User: The target is a DUF2789 domain-containing protein, and the starting design is an 80-residue minibinder.

Target: MELPNKDLGTLFEQLGLASDPASIDAFIASHSPLPEDVRLADAPFWNEAQRALLRDEWVEDAEWAPIIDELNVRLHER

Starting binder: SIEVKSPEEAKELLDRFAPIYKNPVEERAYINVTIARLVKRNLEEGNPDIALKLIEELAKIGGESMAYDLLKIYRRALAQ

A model of the two together, with the target as the first chain:
Amino acid sequence: MELPNKDLGTLFEQLGLASDPASIDAFIASHSPLPEDVRLADAPFWNEAQRALLRDEWVEDAEWAPIIDELNVRLHER
Amino acid sequence: SIEVKSPEEAKELLDRFAPIYKNPVEERAYINVTIARLVKRNLEEGNPDIALKLIEELAKIGGESMAYDLLKIYRRALAQ
Repeated sequence: MELPNKDLGTLFEQLGLASDPASIDAFIASHSPLPEDVRLADAPFWNEAQRALLRDEWVEDAEWAPIIDELNVRLHER
Repeated sequence: SIEVKSPEEAKELLDRFAPIYKNPVEERAYINVTIARLVKRNLEEGNPDIALKLIEELAKIGGESMAYDLLKIYRRALAQ
């Protein structure tokens, strides 16, 4: 068990999504931009389990905060 | 809701999840959330042996990243 760094790929793997860089870019492009008042965890494209995971995991782990921030920023661009 | 009352039941549960866990569809997120909640609940209820077994079996079926995060939660709970 060895994961010294968390990144966007790690997040996508846990959400059950294709996690290679091209797949991540495509996911973001297809869902961006979210309305300014829609927070990441509230986005309509998450299923129930994905949304629950985004809400539970982040409260307790500082390693995830910058990754969540990056995804949120990218989904609100354009 | 799913309950796990022994380490043996933890293994049985994850053995049933194993064939679908590697599928990158919605089942992986469901399994991750389900195991995370069971681990946290068992730690709260004083069953660290069940919590640890759940984490170990999750890692075996391919959930190493999630297991690593849960192991940190486990360690913090036992340090208290």

How does the binder sit on the target?

Advisor: All structures and binding outcomes here are computed, and none has been measured. The binder uses helices 2 and 4. On helix 2, R28 and N32 hydrogen-bond to the backbone of target E13 and Q14, respectively. A29 nestles against target L15, A49 and Q50, and V33 against target A52 and L53. On helix 4, S65 hydrogen-bonds to target Q14. D69 forms a salt bridge with target K6 and a hydrogen bond with target W64, while K72 pairs with target D61 and E63. This design is our initial template, and any variant that improves on the template replaces it.

User: What do V25P and S65V do?

Advisor: This variant is predicted to bind better and becomes the template. V65 trades serine's hydrogen bond for packing against target T10, Q14 and W64. Loop residue 25 settles closer to target G16, while R28 loses its contact there. Valine plausibly suits the tryptophan's nonpolar surface, though either substitution could be responsible.

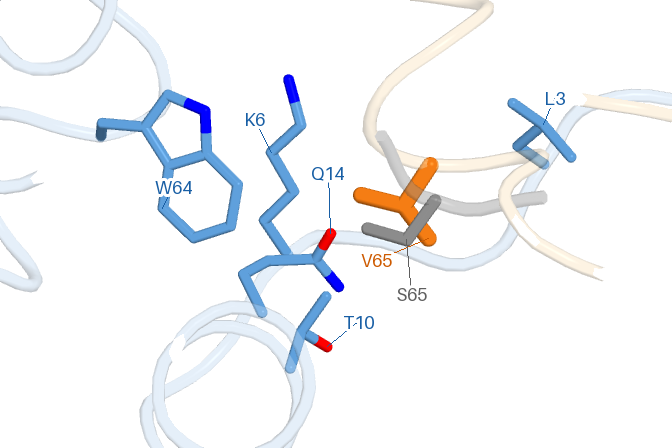
S65V near target T10, Q14 and W64, with the old side chain gray, the new one orange and target residues blue. Each close-up shows one of several predicted models, with close polar atoms joined by dashes; some don't hold up in repeat predictions, and the text doesn't count them.

User: What about R28S with A29W?

Advisor: Predicted affinity decreases sharply, and the binder cannot be placed reliably. In the template, R28 bonds to the backbone of target E13, and A29 fits against target L15, A49 and Q50. Tryptophan is probably too large for a space occupied by a methyl group.

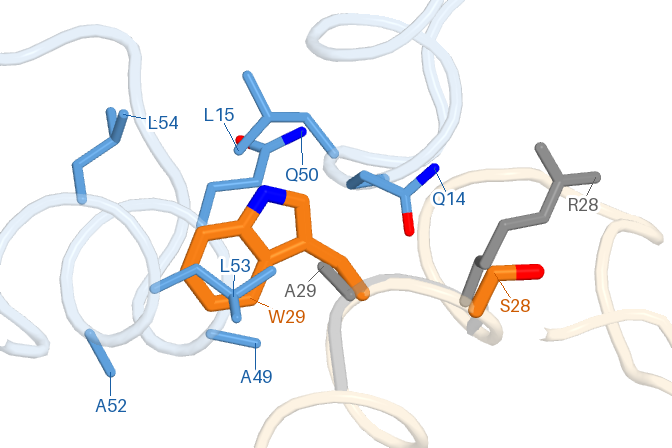
A29W and R28S laid onto the template's pose, near target Q14, L15, A49, Q50 and L53.

User: And P25V with A29M?

Advisor: The pair is predicted to be strongly deleterious, leaving no dependable bound structure. It replaces both the proline against target G16 and the snug alanine. Since the starting design accommodates V25, methionine's bulk is the likelier problem.

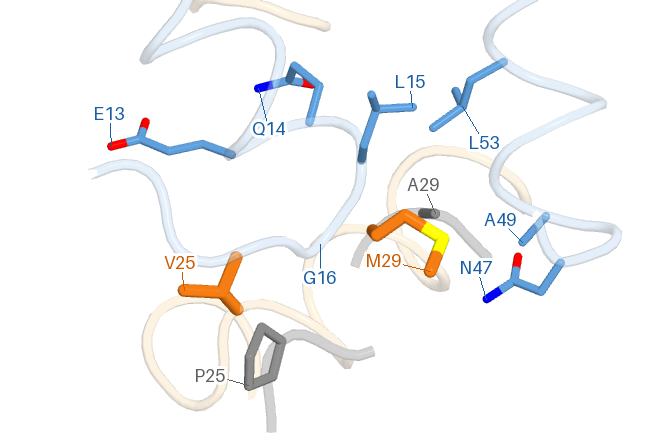
A29M and P25V with target L15, G16, A49 and L53.

User: How do P25D and A36M fare?

Advisor: Predicted affinity increases, so both enter the template. D25 only grazes target L15 and G16, but M36 on helix 2 reaches target E57, where alanine had no lasting contact. R37 gains salt bridges to target D56 and E57, and M66 meets target Q14, although K40 loses target D56. These added contacts may outweigh the looser loop packing.

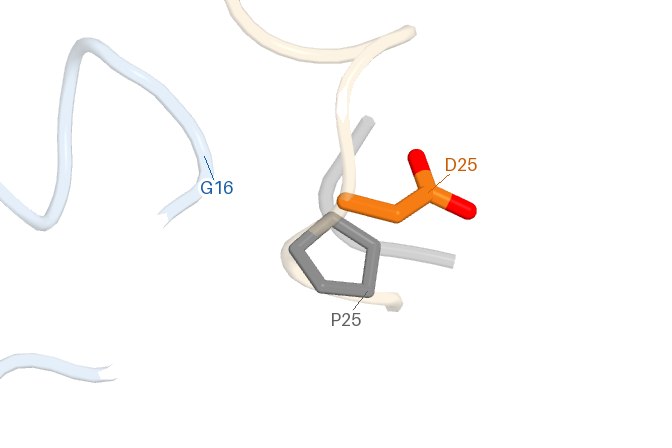
P25D beside target G16.

User: What happens with R37K and K40A?

Advisor: The variant is predicted to bind worse. On helix 2, lysine fails to keep R37's salt bridges to target D56 and E57, and alanine removes K40's bridge to target E57. Leaving this acidic patch without a positive partner probably accounts for the decline.

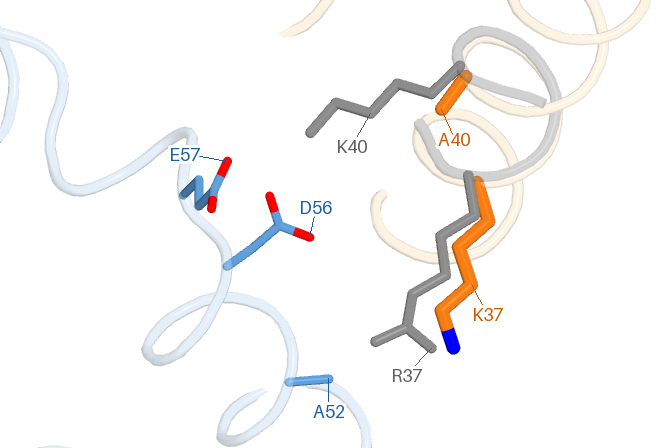
R37K and K40A near target A52, D56 and E57.

User: What about R28A with R37M?

Advisor: The predicted effect is negative. A28 loses the hydrogen bond to the backbone of target E13, and uncharged M37 loses the bridges to target D56 and E57. K40 picks up target D56, apparently without making up for both arginines.

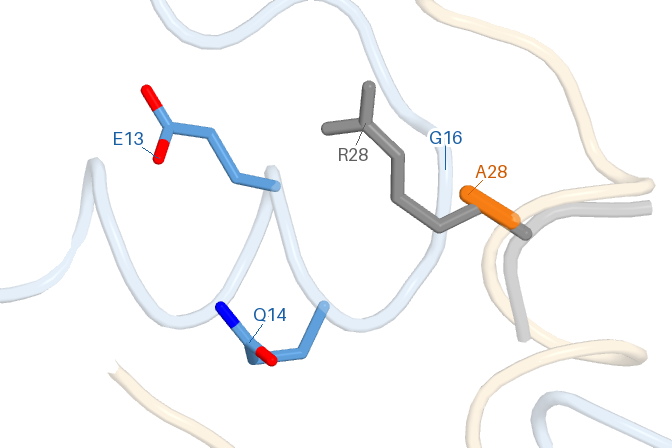
R28A near target E13, Q14 and G16.

User: How about R28H and A29L?

Advisor: This variant is predicted to bind far more weakly. H28 no longer holds target E13 or G16. L29 keeps alanine's partners and adds target L53, yet N32's backbone bond to target Q14 and R37's salt bridges disappear. Leucine may wedge helix 2 out of position, so extra local contact need not help.

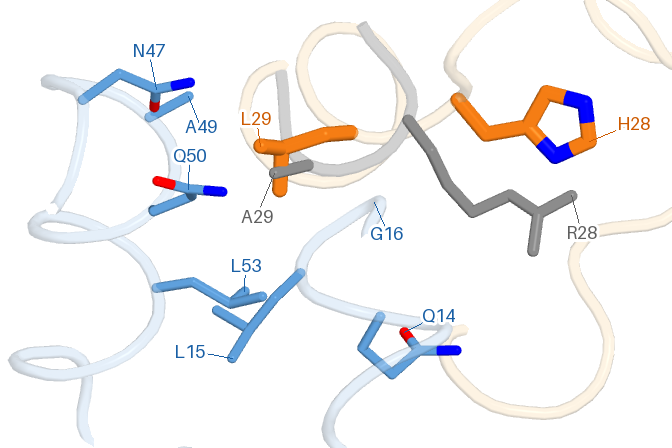
A29L and R28H with target L15, G16, A49, Q50 and L53.

User: What do P24E and D69N do?

Advisor: They are predicted to be strongly deleterious. Loop residue 24 gives up only a glancing contact with target G16. Neutral N69, however, loses the salt bridge to target K6 and the hydrogen bond to target W64, and R37's bridges also go. Aspartate seems useful here despite the like charges of target D61 and E63 nearby.

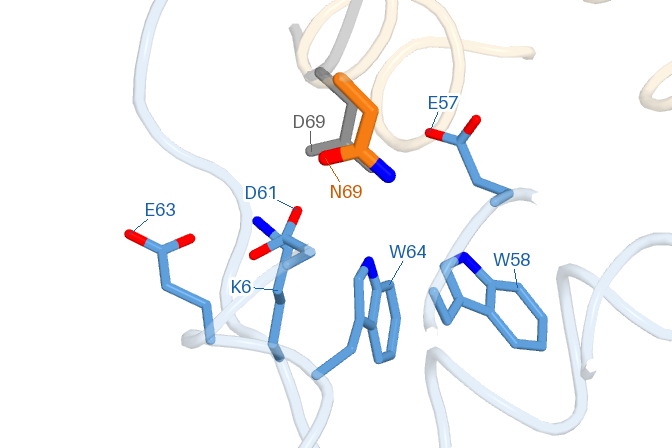
D69N among target K6, W58, D61, E63 and W64.

User: And D25T with R28H?

Advisor: Predicted affinity decreases. T25, like aspartate, only skims the target. H28 rests against target Q14 and G16 but lacks arginine's bond to the backbone of target E13, perhaps because histidine is too short to reach it.

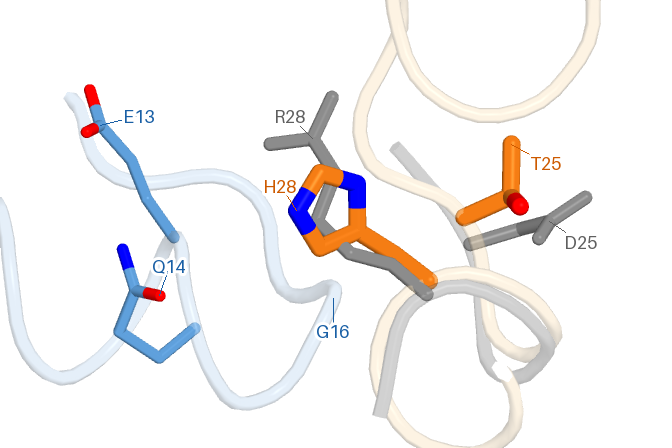
R28H and D25T near target E13, Q14 and G16.

User: What comes of N32V and M36F?

Advisor: The predicted effect is strongly negative. V32 still touches target L53, but its side chain cannot hydrogen-bond to the backbone of target Q14. F36 keeps contact with target E57 and adds target W58, while A29 loses target L15 and R37 loses target E57. Added nonpolar surface appears a poor exchange for these contacts.

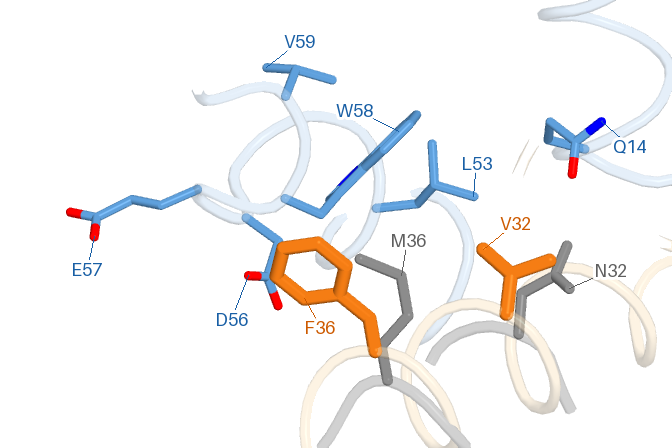
M36F and N32V with target Q14, L53, E57 and W58.

User: What about D25P with V65S?

Advisor: This combination is predicted to bind worse. Proline regains packing against target G16, while S65 exchanges valine's contacts with target P4, T10, Q14 and W64 for a hydrogen bond to target Q14. R37 also loses target E57. The hydrogen bond may be worth less than the packing it replaces.

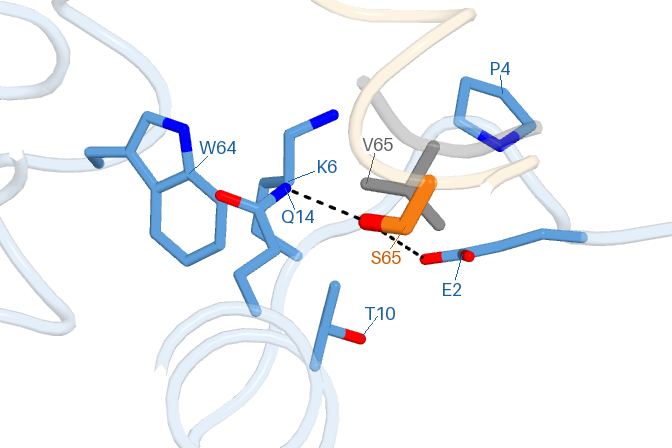
V65S near target P4, T10, Q14 and W64.

User: And V65S paired with M36A?

Advisor: Weaker binding is predicted. Serine makes the same exchange at position 65. A36 touches target W58 in place of methionine's contact with target E57, and R37 loses its bridges as K40 gains target D56. Either smaller side chain could contribute to the loss.

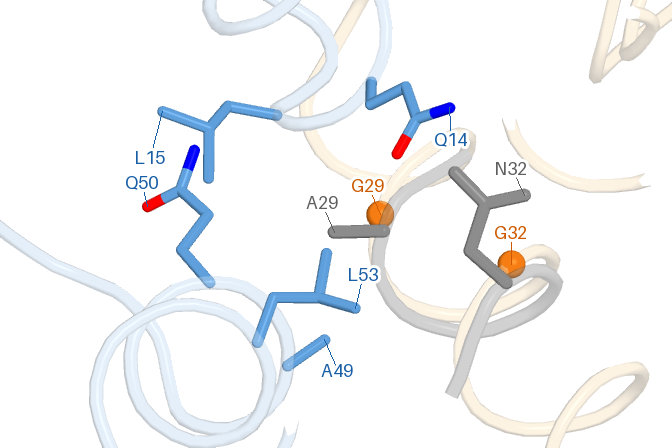
A29G and N32G near target Q14, L15, A49, Q50 and L53.

User: That caption names A29G and N32G. How does that variant fare against the same template?

Advisor: Predicted affinity decreases greatly, and no trustworthy bound arrangement emerges. Glycines remove A29's packing against target L15, A49 and Q50, along with N32's contacts to target Q14 and L53. Their flexibility may also destabilize helix 2.

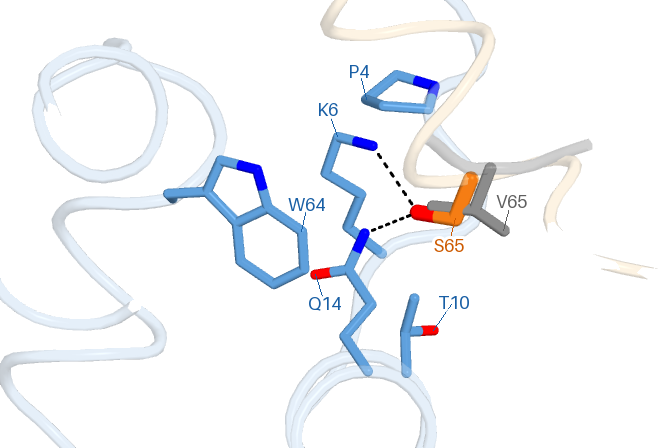
V65S, in the variant with M36A, near target P4, T10, Q14 and W64.

User: What do V65K and D69A do?

Advisor: The variant is predicted to bind far worse, and its placement is uncertain. Alanine cannot make D69's bonds to target K6 and W64, while lysine puts a charge where valine packed. Removing an acid and adding a base near target K6 could turn attraction into repulsion.

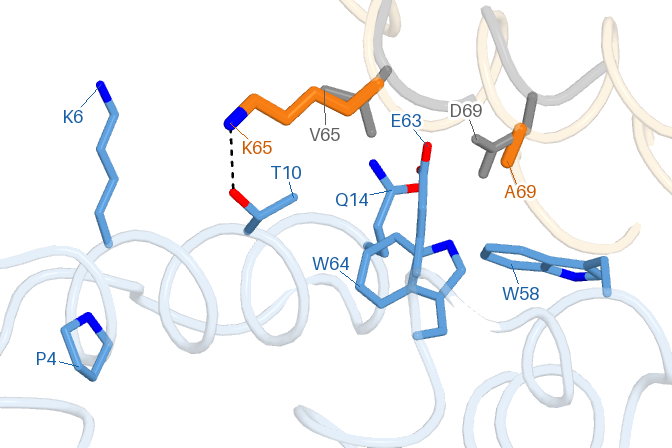
V65K and D69A with target P4, K6, Q14 and W64.

User: How do R16F and L38A fare?

Advisor: The pair is predicted to be beneficial and joins the template. Neither position 16 on helix 1 nor position 38 on helix 2 steadily touches the target, before or after. Elsewhere, M36 shifts from target E57 to target D56, K40 bridges to target D56, D69 bonds to target W58, and R37's bridges vanish. A change in the binder's own packing is possible, but direct contacts do not explain the gain.

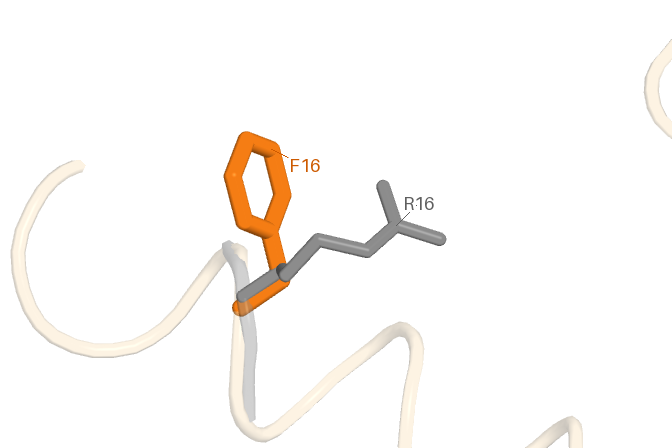
R16F, with no target residue close enough to be drawn.

User: What about N32R with E64K?

Advisor: Much weaker binding is predicted. R32 still hydrogen-bonds to target Q14 and reaches target W58, but asparagine's backbone bond is gone. K64 on helix 4 loses a faint contact with target P4. V33 leaves target A52, and M36 and K40 leave target D56, suggesting that the long arginine displaces helix 2.

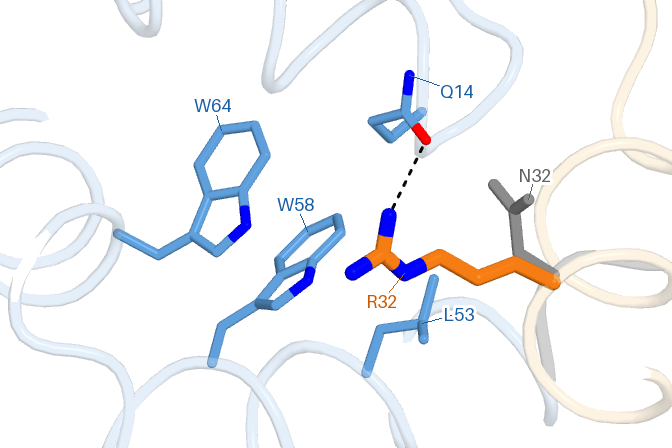
N32R among target Q14, L53, W58 and W64.

User: And D25S with V65S?

Advisor: The predicted effect is negative. S25 preserves the template's backbone-to-backbone hydrogen bond with target G16. S65 bonds to target K6 and Q14 but gives up packing against target P4, Q14 and W64. Every return to S65 accompanies a decline, which argues for valine, although that substitution never occurs alone.

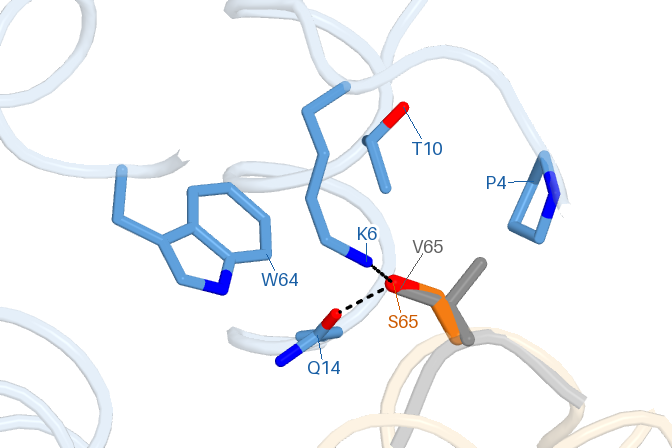
V65S beside target P4, K6, Q14 and W64.

User: What happens with K40I and K72H?

Advisor: Predicted affinity falls steeply. I40 loses the salt bridge to target D56, and H72 loses those to target D61 and E63. Neither isoleucine nor a short, mostly neutral histidine is a likely stand-in for lysine beside these acids. Helix 2 also sheds contacts with target A52 and L53.

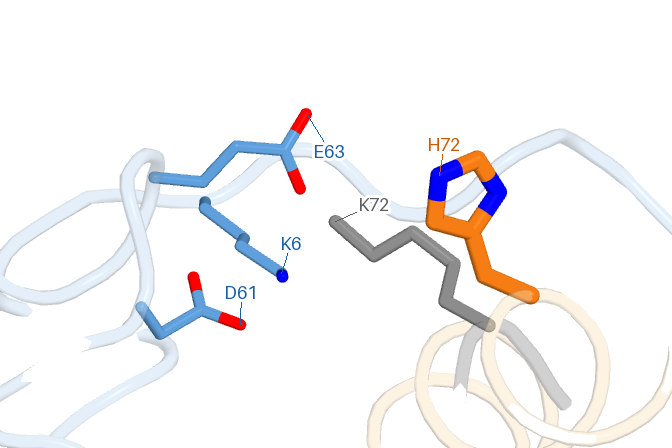
K72H near target K6, D61 and E63.

User: What about A29G with K72R?

Advisor: This variant is predicted to bind much worse. R72 retains lysine's bridges to target D61 and E63, whereas G29 only brushes the surface that alanine filled. M36 and K40 lose target D56, and D69 loses its bond to target W58. The missing methyl group is the likelier cause, though arginine may contribute.

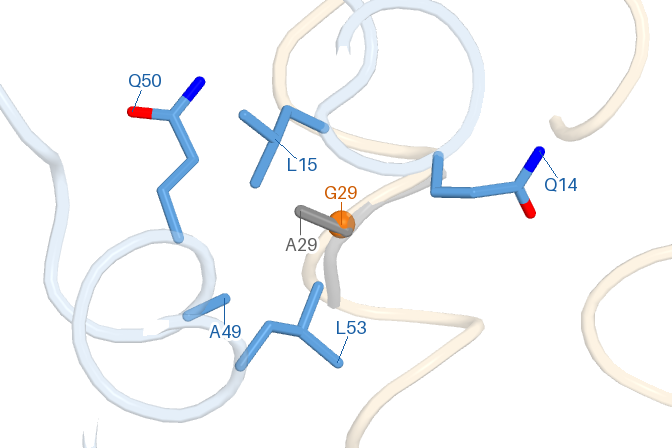
A29G near target L15, A49, Q50 and L53.

User: Which design comes out best overall?

Advisor: The template carrying R16F, V25D, A36M, L38A and S65V. It is predicted to bind far better than the starting design, and its interface is modelled with confidence.

Final binder: SIEVKSPEEAKELLDFFAPIYKNPDEERAYINVTIMRAVKRNLEEGNPDIALKLIEELAKIGGEVMAYDLLKIYRRALAQ

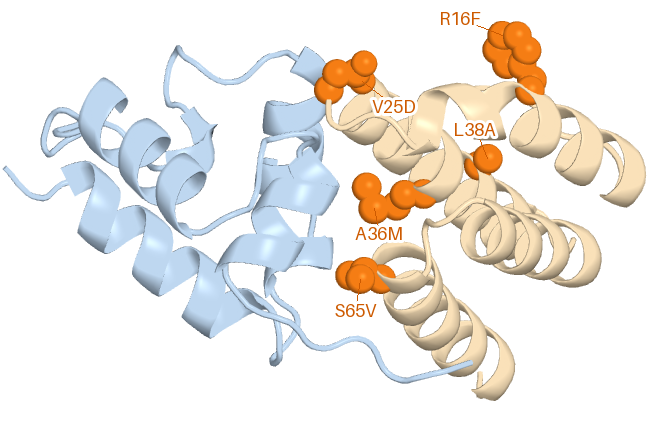
The whole final complex, with the target pale blue, the binder pale orange and side chains that differ from the start as orange spheres.

User: What does this target want from a binder?

Advisor: The predictions favor two helices combining close packing with well-placed polar groups. On helix 2, they favor R28 and N32 for bonding to the backbone of target E13 and Q14, and alanine at 29 against target L15, A49 and Q50. V33 and M36 add packing, and a positive side chain at 37 or 40 should meet target D56 or E57. The preceding loop holds target G16 through the backbone of residue 25, whose side-chain preference is less clear.

On helix 4, they favor a compact nonpolar residue at 65 against target P4, Q14 and W64, aspartate at 69 for target K6, W58 and W64, and a positive charge at 72 for target D61 and E63. M66 and Y68 supply further packing.

They disfavor bulk or glycine at 29, replacing R28 or N32, serine or lysine at 65, and removing the charges that pair with the target. Because substitutions come in pairs, these preferences for individual positions remain inferences.